# A nanobody against a DUF6911 family protein

The target was a DUF6911 family protein from Achromobacter ruhlandii.

Target sequence: MDERLQEYSKGLPGVLVARLDPSPKFGPQKLRLYAEEFNYLLMLGEYSDNGDYAVRTLRTSSADTFKAIFGEPYPAASITTDFLLVCQIFKEFVERHDVSKEMMLE

Starting nanobody, numbered sequentially rather than by an antibody scheme: QVQLQESGGGLVQAGGSLRLSCKASGILSRFLSITWYRQAPGKERELVALIHIFGGIYTVDSVKGRFTISRDNVQNTVYLEMNNLKPEDTAVYYCNARDARSLEDYWGQGTQVTVSS

Predicted complex (target, then binder):
């Protein structure tokens, strides 16, 4: 477990990026976390078969509201306060090189 | 390497309307967000409205109900429809696109909007 990830469980702000090395030609490539005041935004970047880049994120609700992360508005539906879910997603990414579509949607 | 070109600015009387366009040199779906900013003389640049790849439209309170952001994926163009314009809306309006992969920002050169009383 990254020491910075444990700091974010305490509300400390920051960015964490995990990436596959070497980078694959297609499929998941990196997982990015923005953490601020117990708000967690996860973005899973991946290459499609045709080379296009896509981002998957959480879908925690159907709300159409926005919340600021580092002063920029993001859809609140993509933000979680569940730190254990964040850890599970990072663990899945590191171990399986992917995250289930049930957890993160395009 | 991404090019953005704003158009549609001009001089309009208070209460009038304008529609700004931001044409991208590539497919809009490559961007995490596409945002309109504005900057009045002597002031800092401020966010006006954005479309996010995760869904949804965000509009700042000062223009909510008056400005509408939209996009046309066939023409790779994002619009800002501005209604009931006020002199305080006078500014250079900039289009910004943030690449979903690199998170780099691309900026247009801006278009002047001037609202006379």

Every structure and binding effect described here was computed, not measured.

## CDR2 and the middle of CDR3

In step 1, F54M+G56S likely favored complex formation. Binder F54 had rested against target M43, V55, T57 and P75, with a backbone hydrogen bond to R59. Methionine kept the first three and added Y74, while S56 reached target P75 where glycine had only grazed F66. The pose shifted too, bringing binder S29 onto target Y53 and binder L32 onto target Y34 and Y74, at the cost of a few other contacts. A flexible methionine may have let the loop settle differently, though either swap could have been responsible. This variant became the template.

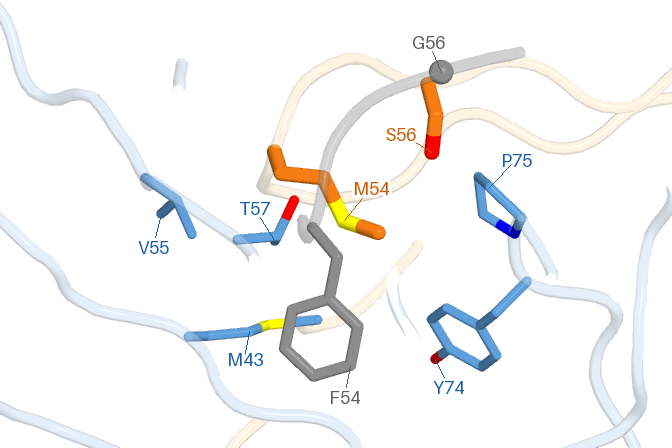
F54M+G56S near target M43, V55, T57, Y74 and P75, with the old binder overlaid on the new pose, old side chains gray, new ones orange and target residues blue. Here and below, any dashes link polar atoms that lie close in one sampled model; only those that persist from model to model count as bonds in the text.

Step 2, H52I+A100D, was predicted to weaken binding greatly. Binder H52 had touched target Y74 and hydrogen-bonded to the P73 backbone, while the backbone of binder A100 bonded to target Y34. The variant could not be placed reliably. Isoleucine may have been too branched or nonpolar here, or aspartate costly to bury.

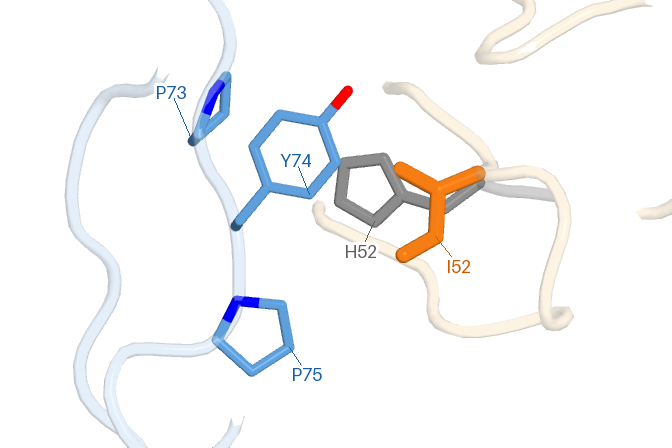
H52I near target P73, Y74 and P75, overlaid on the template's pose.

In step 3, L50N+A100Q outperformed the template in the prediction. Q100 kept the backbone bond to target Y34, and its longer side chain lay against target R32 and hydrogen-bonded to it. An amide oxygen is a natural partner for arginine. N50 only brushed target E72 and P73, but it removed a leucine from beside the E72 charge, which may also have helped. Both swaps were carried forward.

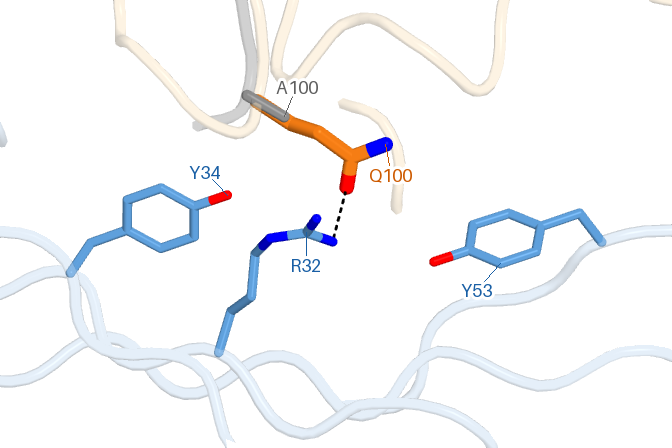
A100Q beside target R32, Y34 and Y53.

## CDR1 and CDR3 around target F70 and E72

With T35K+L103G, in step 4, predicted affinity fell far below the template's, and no dependable pose emerged. Binder L103 had nestled against target V15, Y34 and F70, a hydrophobic patch that glycine would leave uncovered. Binder T35 had only skimmed target E72. Lysine might have paired with that acid, but could also have been too long for the space.

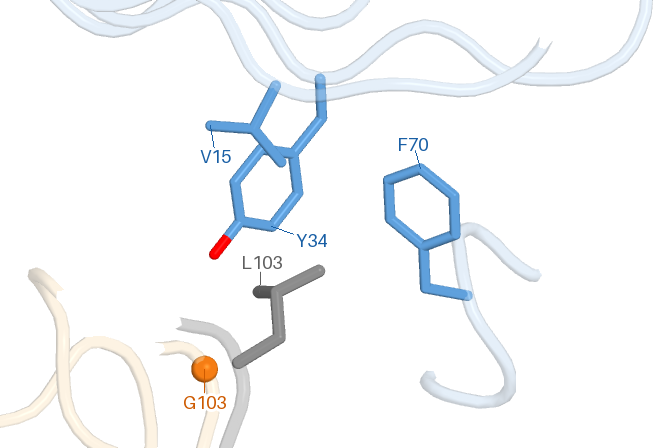
L103G beside target V15, Y34 and F70.

Introducing S29V+R98Y in step 5 sharply lowered predicted affinity. Binder R98 had lain along target E72, forming a salt bridge with it and a hydrogen bond to the F70 backbone. Tyrosine lacks the charge for that job. The nanobody adopted a different pose, with Y98 against target R32 and V29 making no consistent contact where serine had touched target Y53. Losing the arginine was a plausible cause, though it was not tested alone.

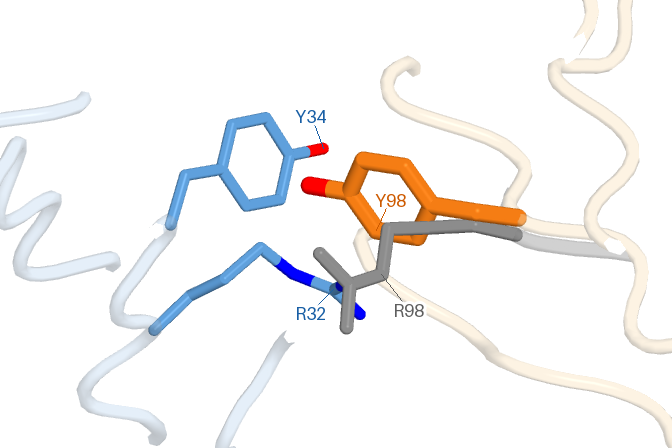
R98Y near target R32 and Y34, with the old binder overlaid on the new pose.

## CDR2 along target F66 and P73 to P75

In step 6, I57Y+Y58L likely disfavored complex formation strongly, leaving the pose uncertain. Binder Y58 had leaned on target F66 and P73, both good partners for an aromatic face, which leucine cannot offer. Binder I57 had made only glancing contact with F66, so a tyrosine there had no obvious role to inherit.

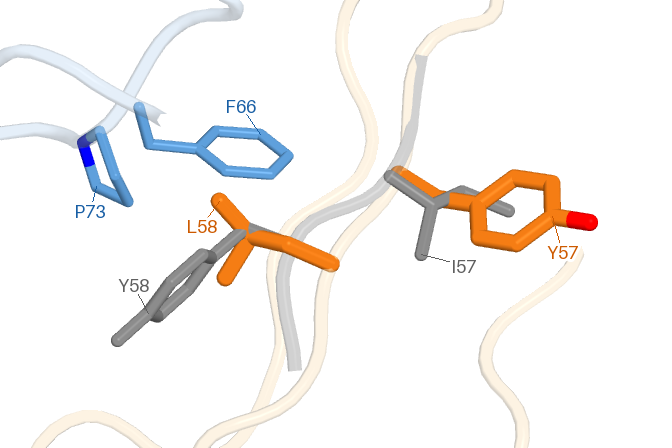
I57Y+Y58L near target F66 and P73, overlaid on the template's pose.

Step 7, M54W+Y58L, was also expected to weaken binding greatly. W54 kept methionine's contacts with target M43, V55 and T57 and added Y74, and L58 still reached F66 and P73. The losses lay elsewhere: binder L32 left target Y74, binder I53 left target M43, and the R98 salt bridge to target E72 broke. The bulky indole may have pushed its neighbors away, although Y58L was common to this step and the previous one.

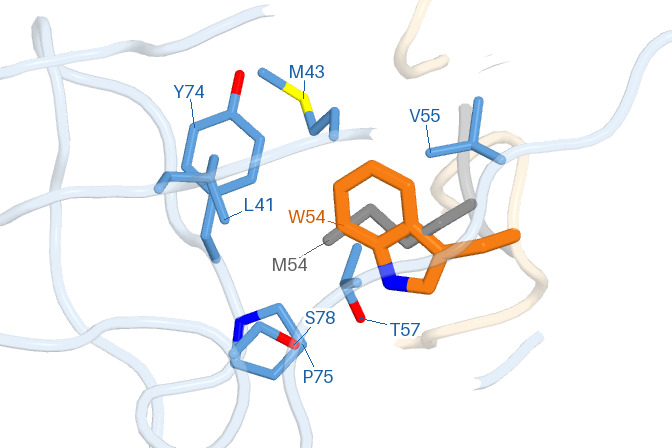
M54W among target L41, M43, V55, T57, Y74, P75 and S78.

In step 8, S29F+S56Y fell far short of the template in the prediction. Y56 spread over target F66, Y74 and P75, where serine had touched only P75, and binder N50 gained a hydrogen bond to target E72. But the pose shifted, F29 did not hold serine's contact with target Y53, and binder L32 lost target Y34, M43 and Y74. The added rings seemed to buy local contact at the price of unseating CDR1.

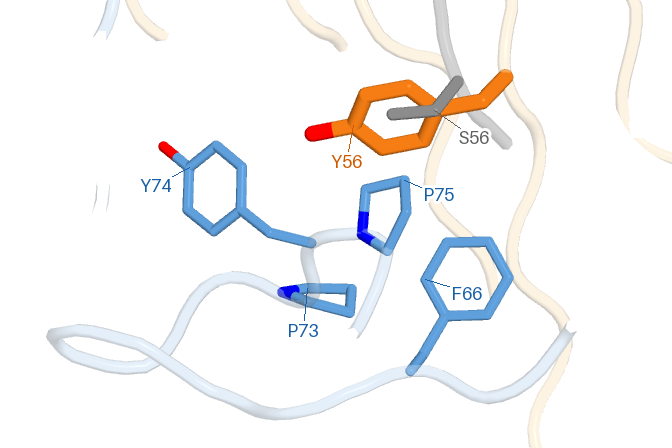
S56Y beside target F66, P73, Y74 and P75.

With S56G+L103M, in step 9, predicted affinity dropped steeply and the binding mode became unclear. Glycine removed the side chain that had touched target P75 and may have loosened CDR2. Methionine kept position 103 hydrophobic, but perhaps fitted target V15, Y34 and F70 less well than branched leucine. The contacts did not explain so large a loss from such modest swaps.

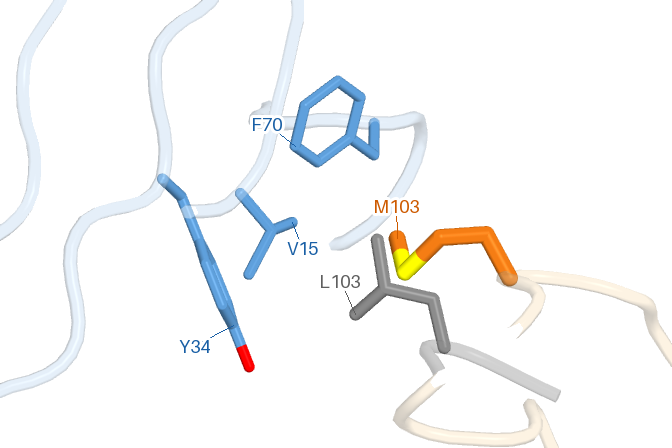
L103M beside target V15, Y34 and F70.

## The polar side of CDR3 and the flanks of CDR2

Introducing R98L+Q100K in step 10 greatly reduced predicted affinity, and no convincing complex formed in the model. Leucine could not reproduce R98's bonds to target E72 and F70. Lysine replaced the glutamine that had bonded to target R32, presumably setting two positive charges side by side. Either could have been enough.

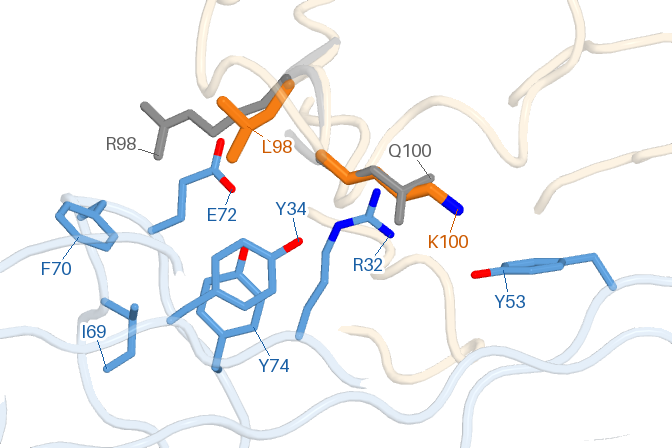
R98L+Q100K near target R32, Y34, Y53, I69, F70, E72 and Y74, overlaid on the template's pose.

In step 11, I53V+Y58D likely worked strongly against complex formation, with no trustworthy pose. Binder I53 had touched target M43, Y53 and V55, and valine would reach them less fully. The more drastic change was aspartate, which offered a charge to the nonpolar rings of target F66 and P73 in place of tyrosine's flat face.

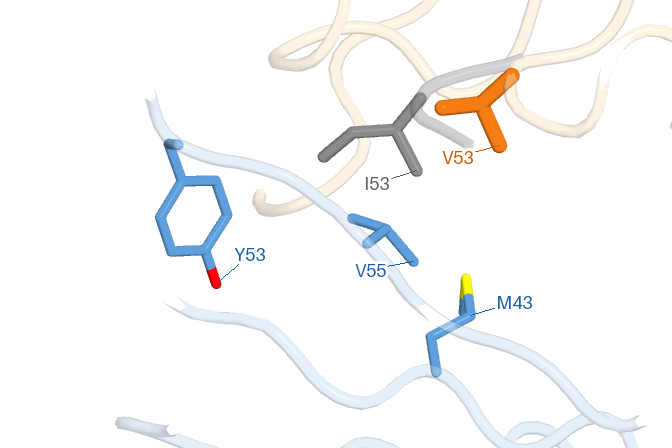
I53V beside target M43, Y53 and V55.

Step 12, S56A+R101W, was predicted to make binding much weaker. A56 still touched target P75. Binder R101 had only brushed target V15 and R32, whereas tryptophan lay against V17, R19 and K30, and binder I53 lost target M43. The indole may have suited this basic patch poorly, or the serine hydroxyl may have mattered, but the contacts gave no clear answer.

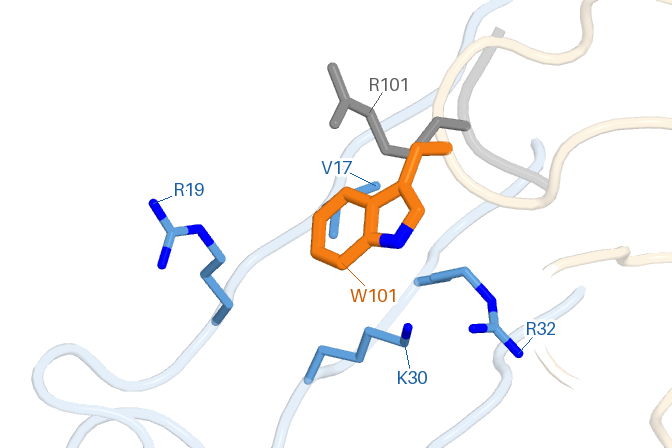
R101W beside target V17, R19, K30 and R32.

In step 13, Y58D+Q100M ranked far below the template in the prediction and could not be positioned with confidence. Methionine is close to glutamine in length but lacks the amide that bonded to target R32. Aspartate again removed the ring from target F66 and P73. Every variant lacking binder Y58 had fared badly, which suggested that the ring mattered, although each carried a second swap.

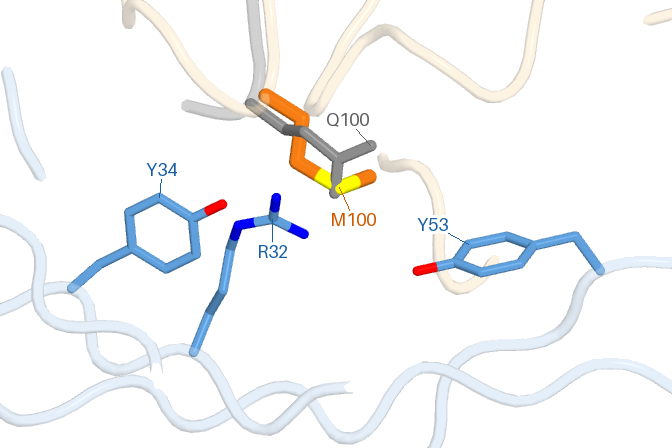
Q100M near target R32, Y34 and Y53, overlaid on the template's pose.

## Around target Y74 and R32

With H52N+R101D, in step 14, predicted affinity rose above the template's. D101 formed a salt bridge with target R32, turning a close approach of like charges into an attraction. N52 kept contact with target Y74 but gave up histidine's hydrogen bond to the P73 backbone, so that bond appeared dispensable. Binder N50 settled onto target P73 as L47 left it, and binder M54 reached target P75. The charge reversal was the most obvious explanation, but the smaller asparagine may have contributed. Both swaps entered the template.

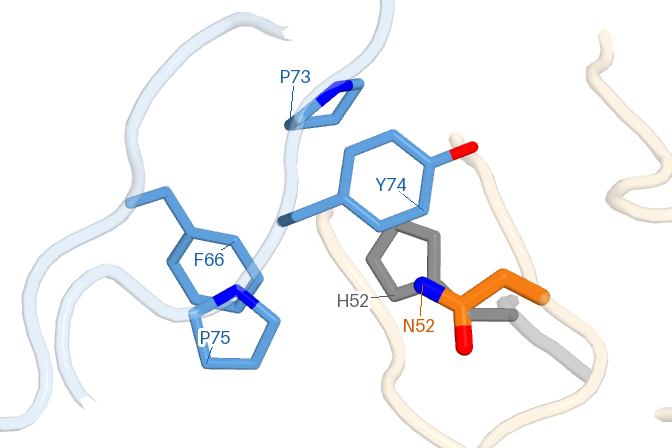
H52N beside target F66, P73, Y74 and P75.

Introducing N52H+M54F in step 15 cut predicted affinity sharply. Restoring these two starting residues brought back the hydrogen bond to target P73, and binder D101 even gained a salt bridge to target K30. F54 touched target V55, T57, Y74 and P75, yet neither it nor binder I53 reached target M43 any longer. Binder I53 had also lost that contact in steps 7 and 12, hinting that covering M43 mattered more than the extra polar bonds.

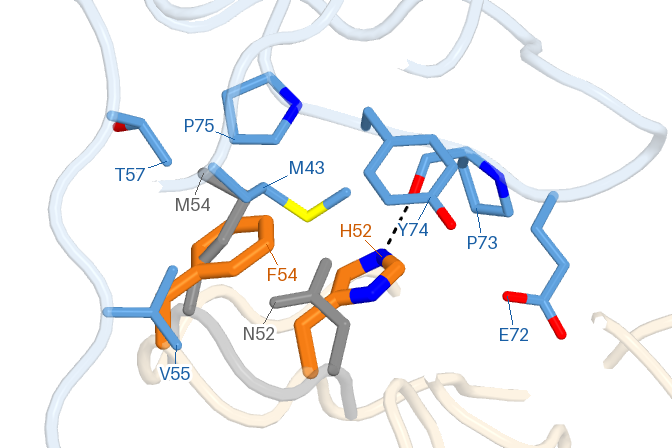
N52H+M54F near target M43, V55, T57, E72, P73, Y74 and P75.

In step 16, L32Y+T35Y likely hindered complex formation severely, and the pose was unresolved. Binder L32 had sat among target Y34, M43 and Y74, where a tyrosine may not have had room. A second ring in place of binder T35, at the edge of target E72, could have added to the crowding.

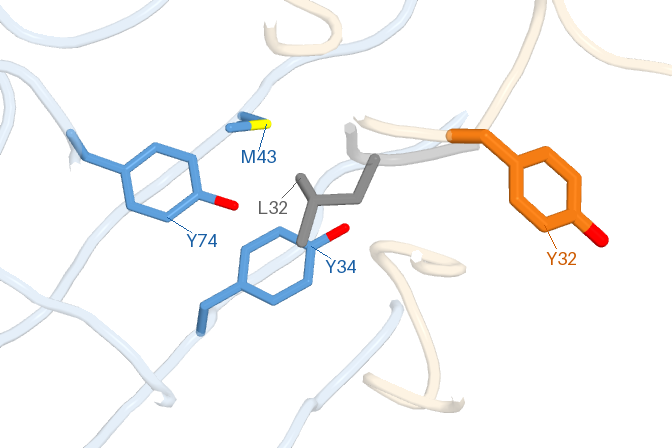
L32Y near target Y34, M43 and Y74, overlaid on the template's pose.

## The whole interface

The best design was the template from step 14, carrying L50N+H52N+F54M+G56S+A100Q+R101D. It was predicted to bind far better than the starting nanobody, with a confidently modelled interface.

Final sequence: QVQLQESGGGLVQAGGSLRLSCKASGILSRFLSITWYRQAPGKERELVANINIMGSIYTVDSVKGRFTISRDNVQNTVYLEMNNLKPEDTAVYYCNARDQDSLEDYWGQGTQVTVSS

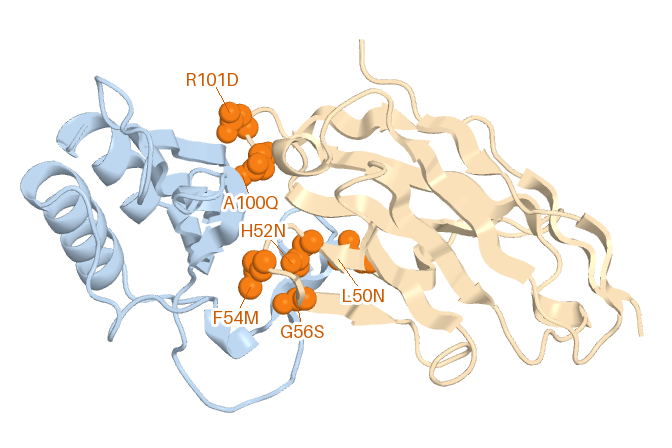
The final complex, with the target pale blue, the binder pale orange and side chains that differ from the start as orange spheres.

Because all swaps came in pairs, the preferences at single positions remained inferences. The predictions favored medium-sized hydrophobic side chains at binder L32, I53 and M54, gathered around target M43, and leucine at 103 against target V15, Y34 and F70. Along target F66 and P73 to P75, they favored an aromatic ring at binder 58 and small polar residues at 50, 52 and 56. Serine at binder 29 held a contact with target Y53 that valine and phenylalanine did not.

They also favored complementing the target's charges. Target E72 took a salt bridge from binder R98 and a hydrogen bond from S33, while target R32 took an amide from binder Q100 and an acid from D101. Binder D105 remained close to target E72, a possible repulsion that went untested.

The predictions argued against removing binder R98, Y58 or L103, placing positive charge beside target R32, and adding large rings at binder 29, 32, 35, 54, 56, 57 or 101, even where a ring made new contacts of its own.